# Mutating a nanobody against a DUF6817 domain-containing protein

The target is a DUF6817 domain-containing protein, possibly just one domain of it: MTALSPATDQAVTLLREFGAESITHPGGTLLTHLQRVQARLATWQARPALQLAGLCHAFYGTDGFPTPLLSLDRRGDLAAVIGAEAEAIVYLYASCDRKATYPALHQANAAFHDRFTGLSHVPELQSRHDFTELTAANELDLAIADSAVHDMWGPQLLALFTRVQKLLSADAWLACRTALAAPTSQPTNHDAGSNKSARKADQR

The starting nanobody, numbered sequentially like the target: DVQLQASGGGSVQAGGSLRLSCVASQNVFNLNGRGWYRQVPGSQRERVALIYGSRAKAAGSVEGRFTISRDNAKNSIYLQMNNLKPEDSAVYYCRANAGGEYWGQGTQVTVSS

This is the structural model for those sequences.
């Protein structure tokens, strides 16, 4: 899918150097999560820069998980590996103050609040598309990998993506509707949601 | 393997409060979903609260009474349980999704009328 590009190989090497294979994450490790995000963006026909940004989106941390792998004064090192376009998407994604930004994200003139600088700006349309597409790919990976997350936050995530659906590709929007509207609880009654996900390690 | 140890259970009168703690083994990063579940014998385990990154939420059945929180430096999560009712009596389990699902041994909460 994307594993054969030189930039992808170099990015995976860098992620391993910063311990991404040793950090646990729903569905495996941080590295496997990042690889699934990249693959999902590829299935949505994202351009190579957005796919690389998906693979690398955790380097500076995020508002949801602020501990970085790479310090912000080393942005040049990441850009040397994945290119300036992809690195700019990684920065934008990492910089989002979600509480301040998400409520108005659907509006063209809405401020995007940068949690690193404490300042706001109005991103160009392509950046708003890239941010939203990456957000969808990342959040869907988590909700699919952990039905507890799906059950607890699925409705709020679906509401968000409905508000911003014009910023999503058609494939991403379909994936959001399919994954987030569908119950996950059980195979024989309703869904495999909290009951099945919660009992995986506990099954007798 | 992640190891989880839950504590803080006990007996309390209705209307009272308890605070549960769950300590995860070293090297658990905050990227994992962690939460509290409870179980009464003969019933399915019920999700009580979940924390994932900066997001935290209690289930509707305990919303407004229970609050989940964490202390990353201590690799711990907590469940503050206020205004306890007899129907809250259960074994409370902490759970982590850390490449797989891991469960603590549980801590008994008993709320008397």
């Amino acid at each position: 899918m994307t594993a054969l590009s030189p930039a992808t190989d170099q990015a995976v090497t860098l992620l391993r150097e910063f311990g991404a294979e040793s950090i646990t994450h729903p569905g495996g490790t941080l590295l496997t999560h990042l690889q699934r995000v990249q693959a999902r963006l590829a299935t949505w026909q994202a351009r190579p820069a957005l796919q690389l940004a998906g693979l690398c989106h955790a380097f500076y941390g995020t508002d949801g998980f602020p501990t970085p792998l790479l310090s912000l004064d080393r942005r040049g090192d990441l850009a040397a590996v994945i290119g300036a376009e992809a690195e700019a998407i990684v920065y934008l994604y990492a910089s989002c103050d979600r509480k301040a930004t998400y409520p108005a994200l659907h509006q063209a003139n809405a401020a995007f609040h940068d949690r690193f600088t404490g300042l706001s700006h109005v991103p160009e349309l392509q950046s708003r598309h890239d941010f939203t597409e990456l957000t969808a790919a990342n959040e869907l990976d988590l909700a699919i990998a952990d039905s507890a997350v799906h059950d607890m936050w699925g409705p709020q995530l679906l509401a968000l993506f409905t508000r911003v659906q014009k910023l999503l590709s058609a494939d991403a929007w379909l994936a959001c509707r399919t994954a987030l509207a569908a119950p996950t609880s059980q195979p024989t009654n309703h869904d495999a949601g909290s009951n099945k996900s919660a009992r995986k390690a506990d099954q007798r | 393997d992640v190891q989880l140890q839950a504590s803080g259970g006990g007996s309390v009168q209705a209307g009272g409060s308890l605070r549960l703690s769950c300590v995860a083994s070293q090297n658990v990063f905050n990227l994992n979903g962690r939460g509290w579940y409870r179980q009464v014998p003969g019933s399915q385990r019920e999700r009580v609260a979940l924390i994932y990154g900066s997001r935290a939420k209690a289930a509707g059945s305990v919303e407004g009474r229970f609050t989940i929180s964490r202390d990353n430096a201590k690799n711990s999560i907590y469940l503050q349980m206020n205004n306890l009712k007899p129907e809250d009596s259960a074994v409370y389990y902490c759970r982590a999704n850390a490449g797989g699902e891991y469960w603590g041994q549980g801590t008994q909460v008993t709320v008397s009328s």

All structures and binding changes here are computed predictions, not lab measurements.

## 1. Leucine in place of Ala59

The binder's Ala59, in CDR2, only grazes target Met152. Leucine here is worth a look, because it is predicted to impair binding, so the parent sequence stays.

Leucine does pack against Met152, but the pose shifts. Binder Tyr52 gains a hydrogen bond to target Glu139, while binder Asn32 loses its bonds to target Thr24 and His25, probably a poor trade.

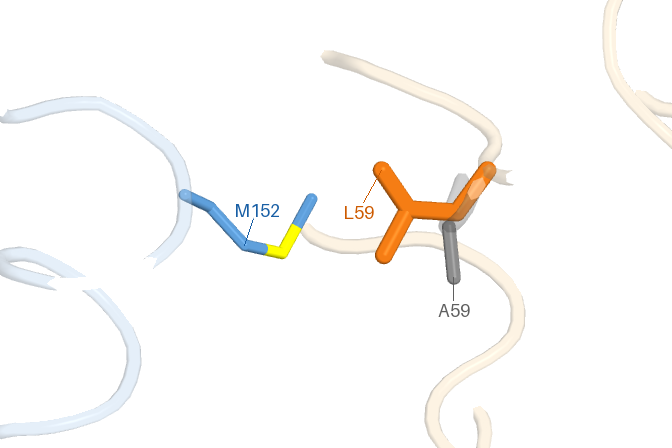
Leucine (orange) in place of Ala59 (gray), with target Met152 in blue. The close-ups each come from a single predicted structure, whose polar contacts are dashed; some don't hold up in repeat predictions, and the text doesn't count them.

## 2. Leucine in place of Asn97

In CDR3, Asn97 rests against target Pro26 and hydrogen-bonds to Asp146. Introduced into the binder, leucine compromises predicted affinity and is dropped.

In a shifted pose, it still touches Asp146 but leaves Pro26. Its side chain cannot hydrogen-bond, which likely leaves the carboxylate short of a partner.

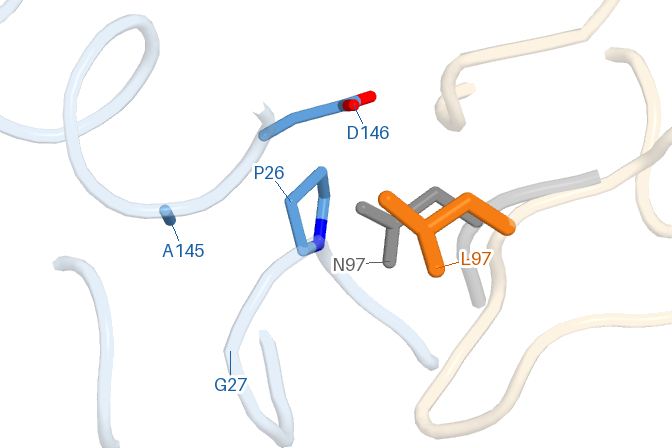
Leucine in place of Asn97, with target Pro26 and Asp146.

## 3. Asparagine in place of Ser54, serine in place of Asn97

Ser54 in CDR2 shares a backbone hydrogen bond with target Gly64, and Asn97 bonds to target Asp146. With both mutations, computed affinity falls far below that of the parent sequence, which stays.

Asn54 keeps its bond and adds one to target Asp63, but Ser97 hardly reaches target Pro26 or Asp146. Variant 2 makes position 97 the likelier culprit.

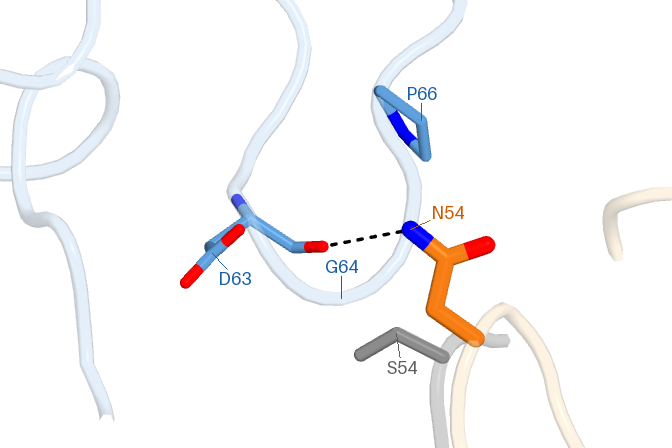
Asparagine in place of Ser54, with target Asp63, Gly64 and Pro66.

## 4. Methionine in place of Asn30, isoleucine in place of Gly53, tyrosine in place of Gly99

Asn30 (CDR1) and Gly53 (CDR2) skim target Phe65, while Gly99 (CDR3) bonds backbone to backbone with target His25. In the computational screen, this trio is predicted to weaken binding greatly and is discarded.

No reliable pose emerges, so contacts cannot explain the loss.

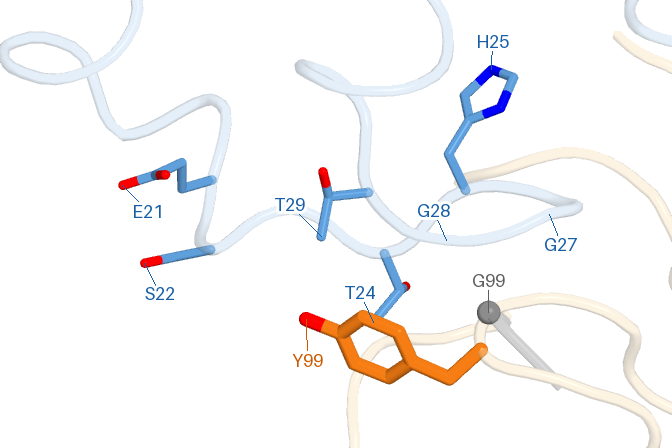
Tyrosine in place of Gly99, with target Thr24, His25 and Gly28.

## 5. Proline in place of Gly33, tryptophan in place of Arg95

Gly33 in CDR1 brushes target Pro26 and Asp146, and Arg95 in CDR3 forms a salt bridge with that aspartate. The pair deserves a look, because it improves modelled binding, and it joins the parent sequence.

Pro33 packs against target Pro26, Asp146 and Val149, while Trp95 lies against target Asp146 and Ala148. Proline may fill a gap and stiffen the loop, though neither mutation is tested alone.

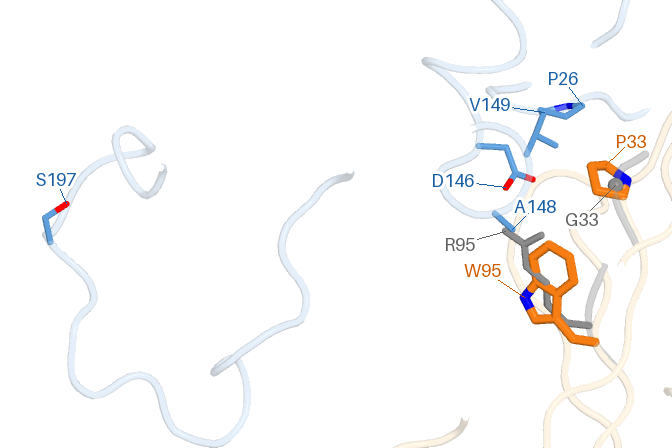
Proline in place of Gly33 and tryptophan in place of Arg95, with target Pro26, Asp146, Ala148 and Val149.

## 6. Aspartate in place of Gly53

Gly53 makes only glancing contact with target Gly64 and Phe65. Introduced here, aspartate roughly conserves predicted affinity and is not adopted.

It forms a salt bridge with target Arg98, but binder Tyr52 leaves Phe65 and binder Ser54 loses its bond to Gly64. The effects plausibly cancel.

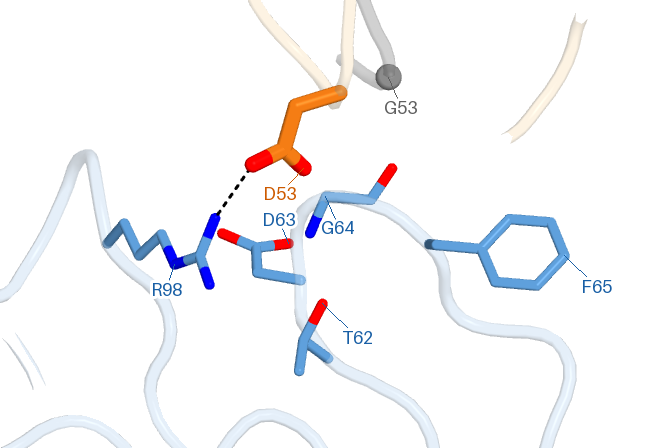
Aspartate in place of Gly53, with target Gly64, Phe65 and Arg98.

## 7. Phenylalanine in place of Ala58

Ala58 in CDR2 scarcely meets target Met152. With phenylalanine, expected affinity decreases relative to the parent sequence, which stands.

The ring adds no real packing. The pose moves, binder Leu50 leaves target Val149, and binder Lys57 loses its bond to the Met152 backbone, so the bulk apparently just disturbs its neighbours.

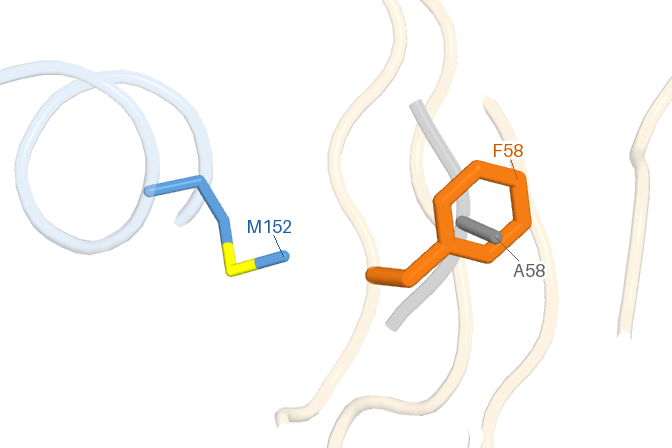
Phenylalanine in place of Ala58, with target Met152.

## 8. Methionine in place of Leu31, isoleucine in place of Arg55, tyrosine in place of Ala98

Leu31 (CDR1) sits among target His25, Leu30 and Phe65. Arg55 (CDR2), though near target Arg98, pairs with target Glu139 and leans on Trp153. Ala98 (CDR3) grazes target Thr24. The screen predicts much weaker binding, and none is kept.

Tyr98 packs against Thr24, but Met31 misses Leu30, Ile55 has no salt bridge, and binder Tyr52 loses packing as the pose shifts. Any of these could contribute.

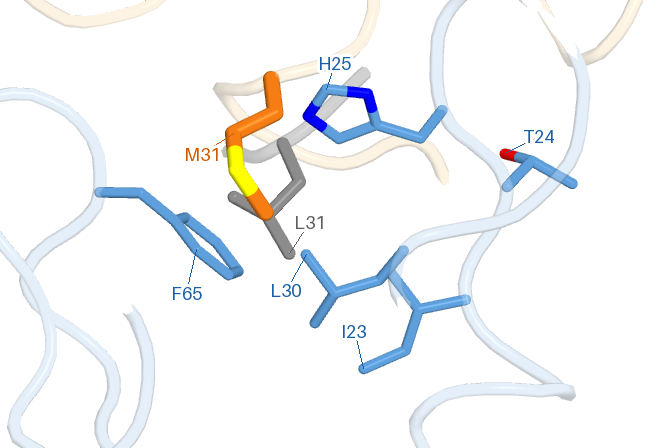
Methionine in place of Leu31, with target His25, Leu30 and Phe65.

## 9. Histidine in place of Pro33, methionine in place of Ala58

Pro33 contacts target Pro26, Asp146 and Val149, while Ala58 skims target Met152. This variant merits a look, because it severely impairs predicted binding, and it is set aside.

His33 keeps those partners and hydrogen-bonds to Asp146, and Met58 adds little. The binder shifts, however, parting its Leu31 from target Phe65 and breaking a bond from its Asn32 to target Thr24. Either larger side chain may be responsible.

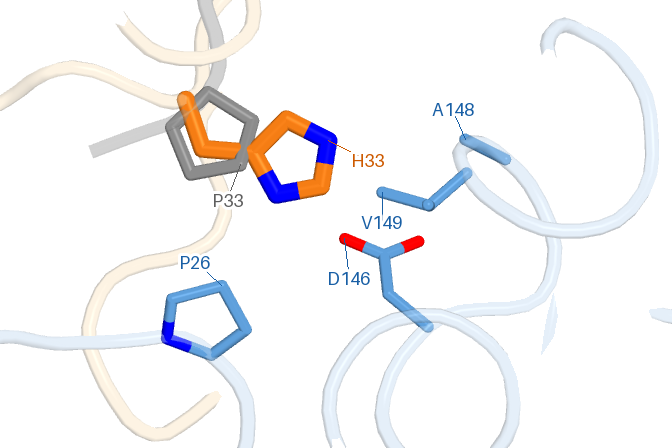
Histidine in place of Pro33, with target Pro26, Asp146 and Val149.

## 10. Isoleucine in place of Asn30, phenylalanine in place of Leu31, glutamate in place of Gly99

Asn30 and Gly99 now touch the target only lightly, whereas Leu31 packs against target His25, Leu30 and Phe65. Introduced together, the mutations roughly conserve computed affinity, so the parent sequence stays.

Phe31 keeps leucine's partners and adds target Ile23, while Ile30 and Glu99 remain peripheral. The patch seems to accept a larger hydrophobic group.

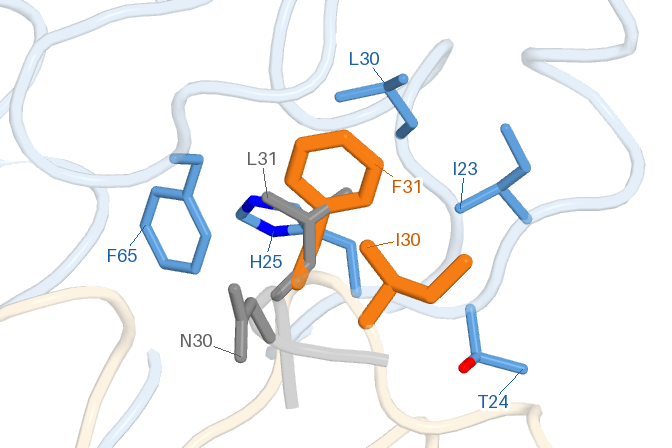
Phenylalanine in place of Leu31 and isoleucine in place of Asn30, with target Ile23, His25, Leu30 and Phe65.

## 11. Glutamine in place of Asn32, isoleucine in place of Pro33

Asn32 in CDR1 hydrogen-bonds to both backbone and side chain of target Thr24, and Pro33 spans target Pro26, Asp146 and Val149. Modelled affinity drops sharply relative to the parent sequence, which is retained.

Gln32 keeps only the backbone bond, though it gains packing against target His25 and Phe65. Ile33 holds proline's contacts, but the pose shifts, suggesting that exact loop shape matters.

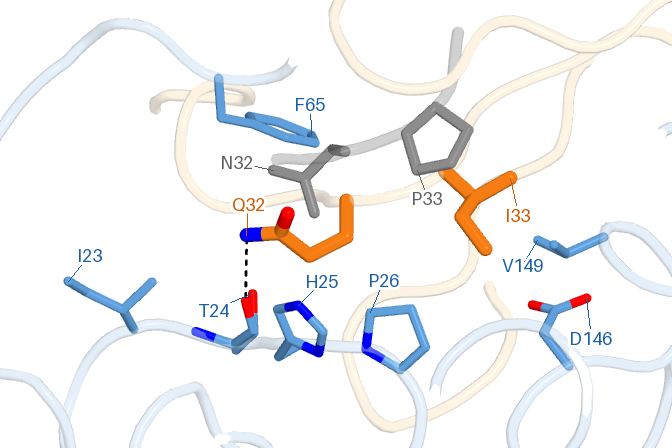
Isoleucine in place of Pro33 and glutamine in place of Asn32, with target Thr24, Pro26 and Asp146.

## 12. Asparagine in place of Leu50, arginine in place of Gly99

Leu50 in CDR2 covers Ala148, Val149, Met152 and Trp153 on a helical stretch of the target, and Gly99 brushes target Gly28. The screen predicts far weaker binding, and both mutations are dropped.

Arg99 settles against Gly28, but the pose moves and both Asn50 and binder Pro33 lose Val149. A polar amide probably suits this greasy surface poorly, although arginine may share the blame.

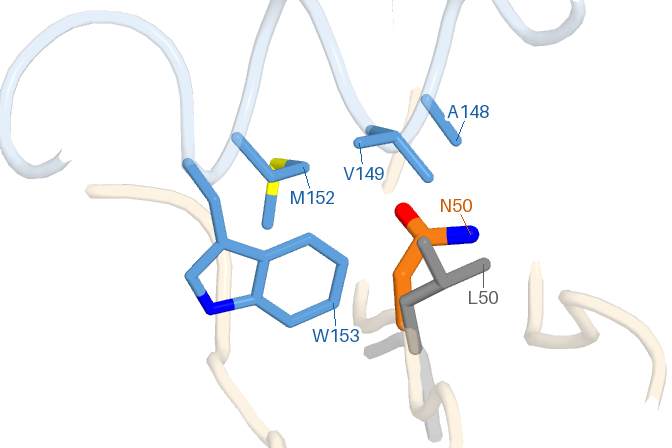
Asparagine in place of Leu50, with target Ala148, Val149, Met152 and Trp153.

## 13. Glycine in place of Ser54

Ser54 packs against target Gly64 and bonds to its backbone. Glycine is worth examining, because it is expected to impair binding, and it is not carried forward.

The bond and most of the contact disappear. Glycine has the same backbone groups, so extra flexibility is a plausible cause.

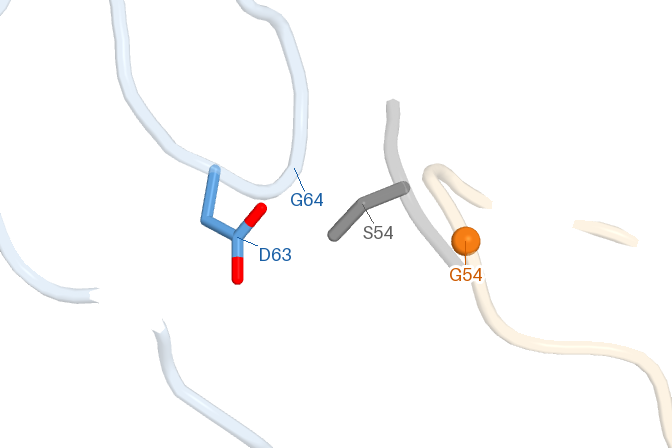
Glycine in place of Ser54, with target Asp63 and Gly64.

## 14. Methionine in place of Tyr52

Tyr52 in CDR2 touches target Phe65, Leu142, Val149 and Trp153. Introduced into the binder, methionine improves predicted affinity and enters the parent sequence.

Met52 keeps only Val149 and Trp153, while binder Ser54 gains a hydrogen bond to the backbone of target Asp63. A slimmer, flexible side chain may let the loop seat better despite touching less.

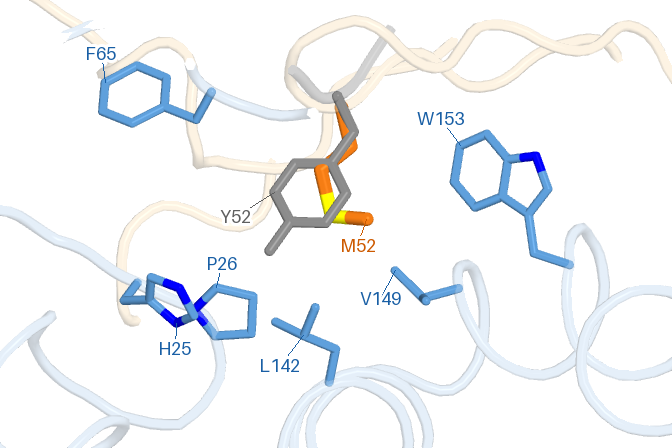
Methionine in place of Tyr52, with target Phe65, Leu142, Val149 and Trp153.

## 15. Leucine in place of Pro33, valine in place of Gly53, aspartate in place of Glu101

Pro33 now rests on target Pro26 and Val149, Gly53 grazes target Gly64, and Glu101 (CDR3) has no consistent partner. Computed affinity falls steeply relative to the parent sequence, which stays.

Leu33 abandons Pro26 and reaches target Trp153, Val53 meets target Phe65 and Pro66, and Asp101 hardly engages. CDR1 loses packing along target Ile23 to His25, perhaps because added bulk displaces the binder.

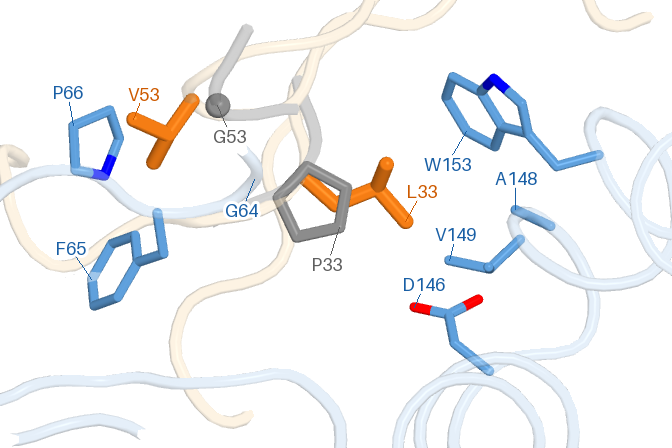
Leucine in place of Pro33 and valine in place of Gly53, with target Phe65, Pro66, Val149 and Trp153.

## 16. Asparagine in place of Phe29, valine in place of Leu50, arginine in place of Trp95

Phe29 (CDR1) lies against target Ile23 and Thr24, Leu50 covers the helical patch, and Trp95 touches target Asp146 and Ala148. The screen predicts stronger binding, and all three are kept.

Asn29 hydrogen-bonds to the backbone and side chain of Thr24, and Arg95 restores the Asp146 salt bridge. In a shifted pose, Val50 loses target Val149 and binder Met52 loses target Trp153. The polar gains may outweigh this lost packing, but no single mutation can be credited.

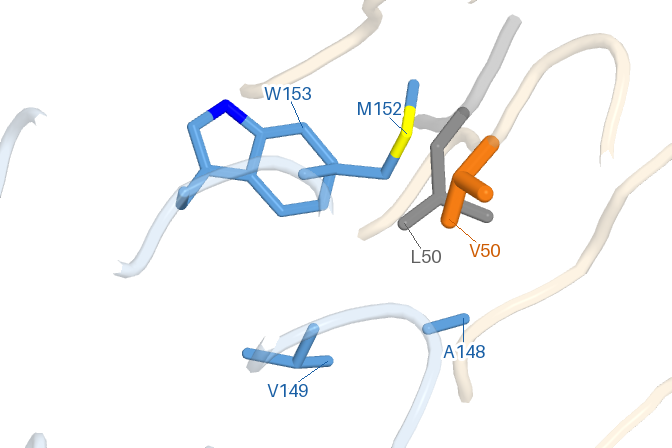
Valine in place of Leu50, with target Ala148, Val149, Met152 and Trp153.

## What the predictions favor

Variant 16 is the best overall, predicted to bind far better than the start, with a confidently modelled interface. It carries the new residues Asn29, Pro33, Val50 and Met52: DVQLQASGGGSVQAGGSLRLSCVASQNVNNLNPRGWYRQVPGSQRERVAVIMGSRAKAAGSVEGRFTISRDNAKNSIYLQMNNLKPEDSAVYYCRANAGGEYWGQGTQVTVSS

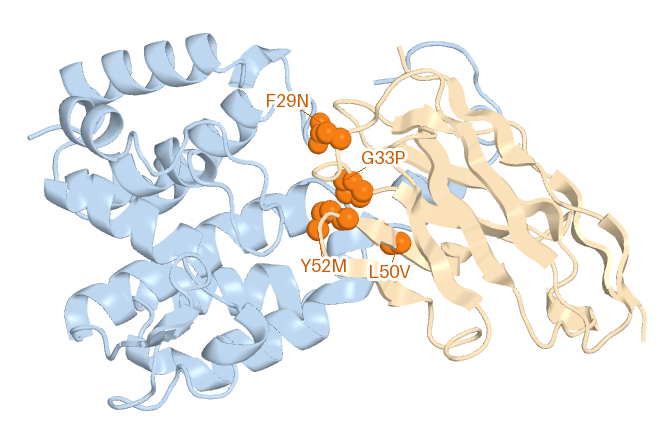
The final complex, with the target pale blue, the binder pale orange and side chains that differ from the start as orange spheres.

Along the target loop from Thr24 to Pro26, the predictions favor short hydrogen-bonding amides at binder positions 29 and 32, a hydrophobic residue at 31 and proline at 33. Target Asp146 suits a hydrogen-bond donor, binder Asn97, while both arginine and tryptophan at 95 appear in improved variants.

The target's helical patch favors moderately sized hydrophobic side chains at binder positions 50 and 52. Around them, binder Arg47 and Arg55 pair with target Asp151 and Glu139, and binder Ser54 and Lys57 hydrogen-bond to the target backbone.

The predictions argue against bulk at binder positions 58 and 59, glycine at 54 and replacing Asn97. Less certainly, since these come only in combinations, they disfavor larger residues at 33, branched hydrophobic ones at 53 and a polar one at 50. Above all, avoid buying one new contact at the cost of established hydrogen bonds.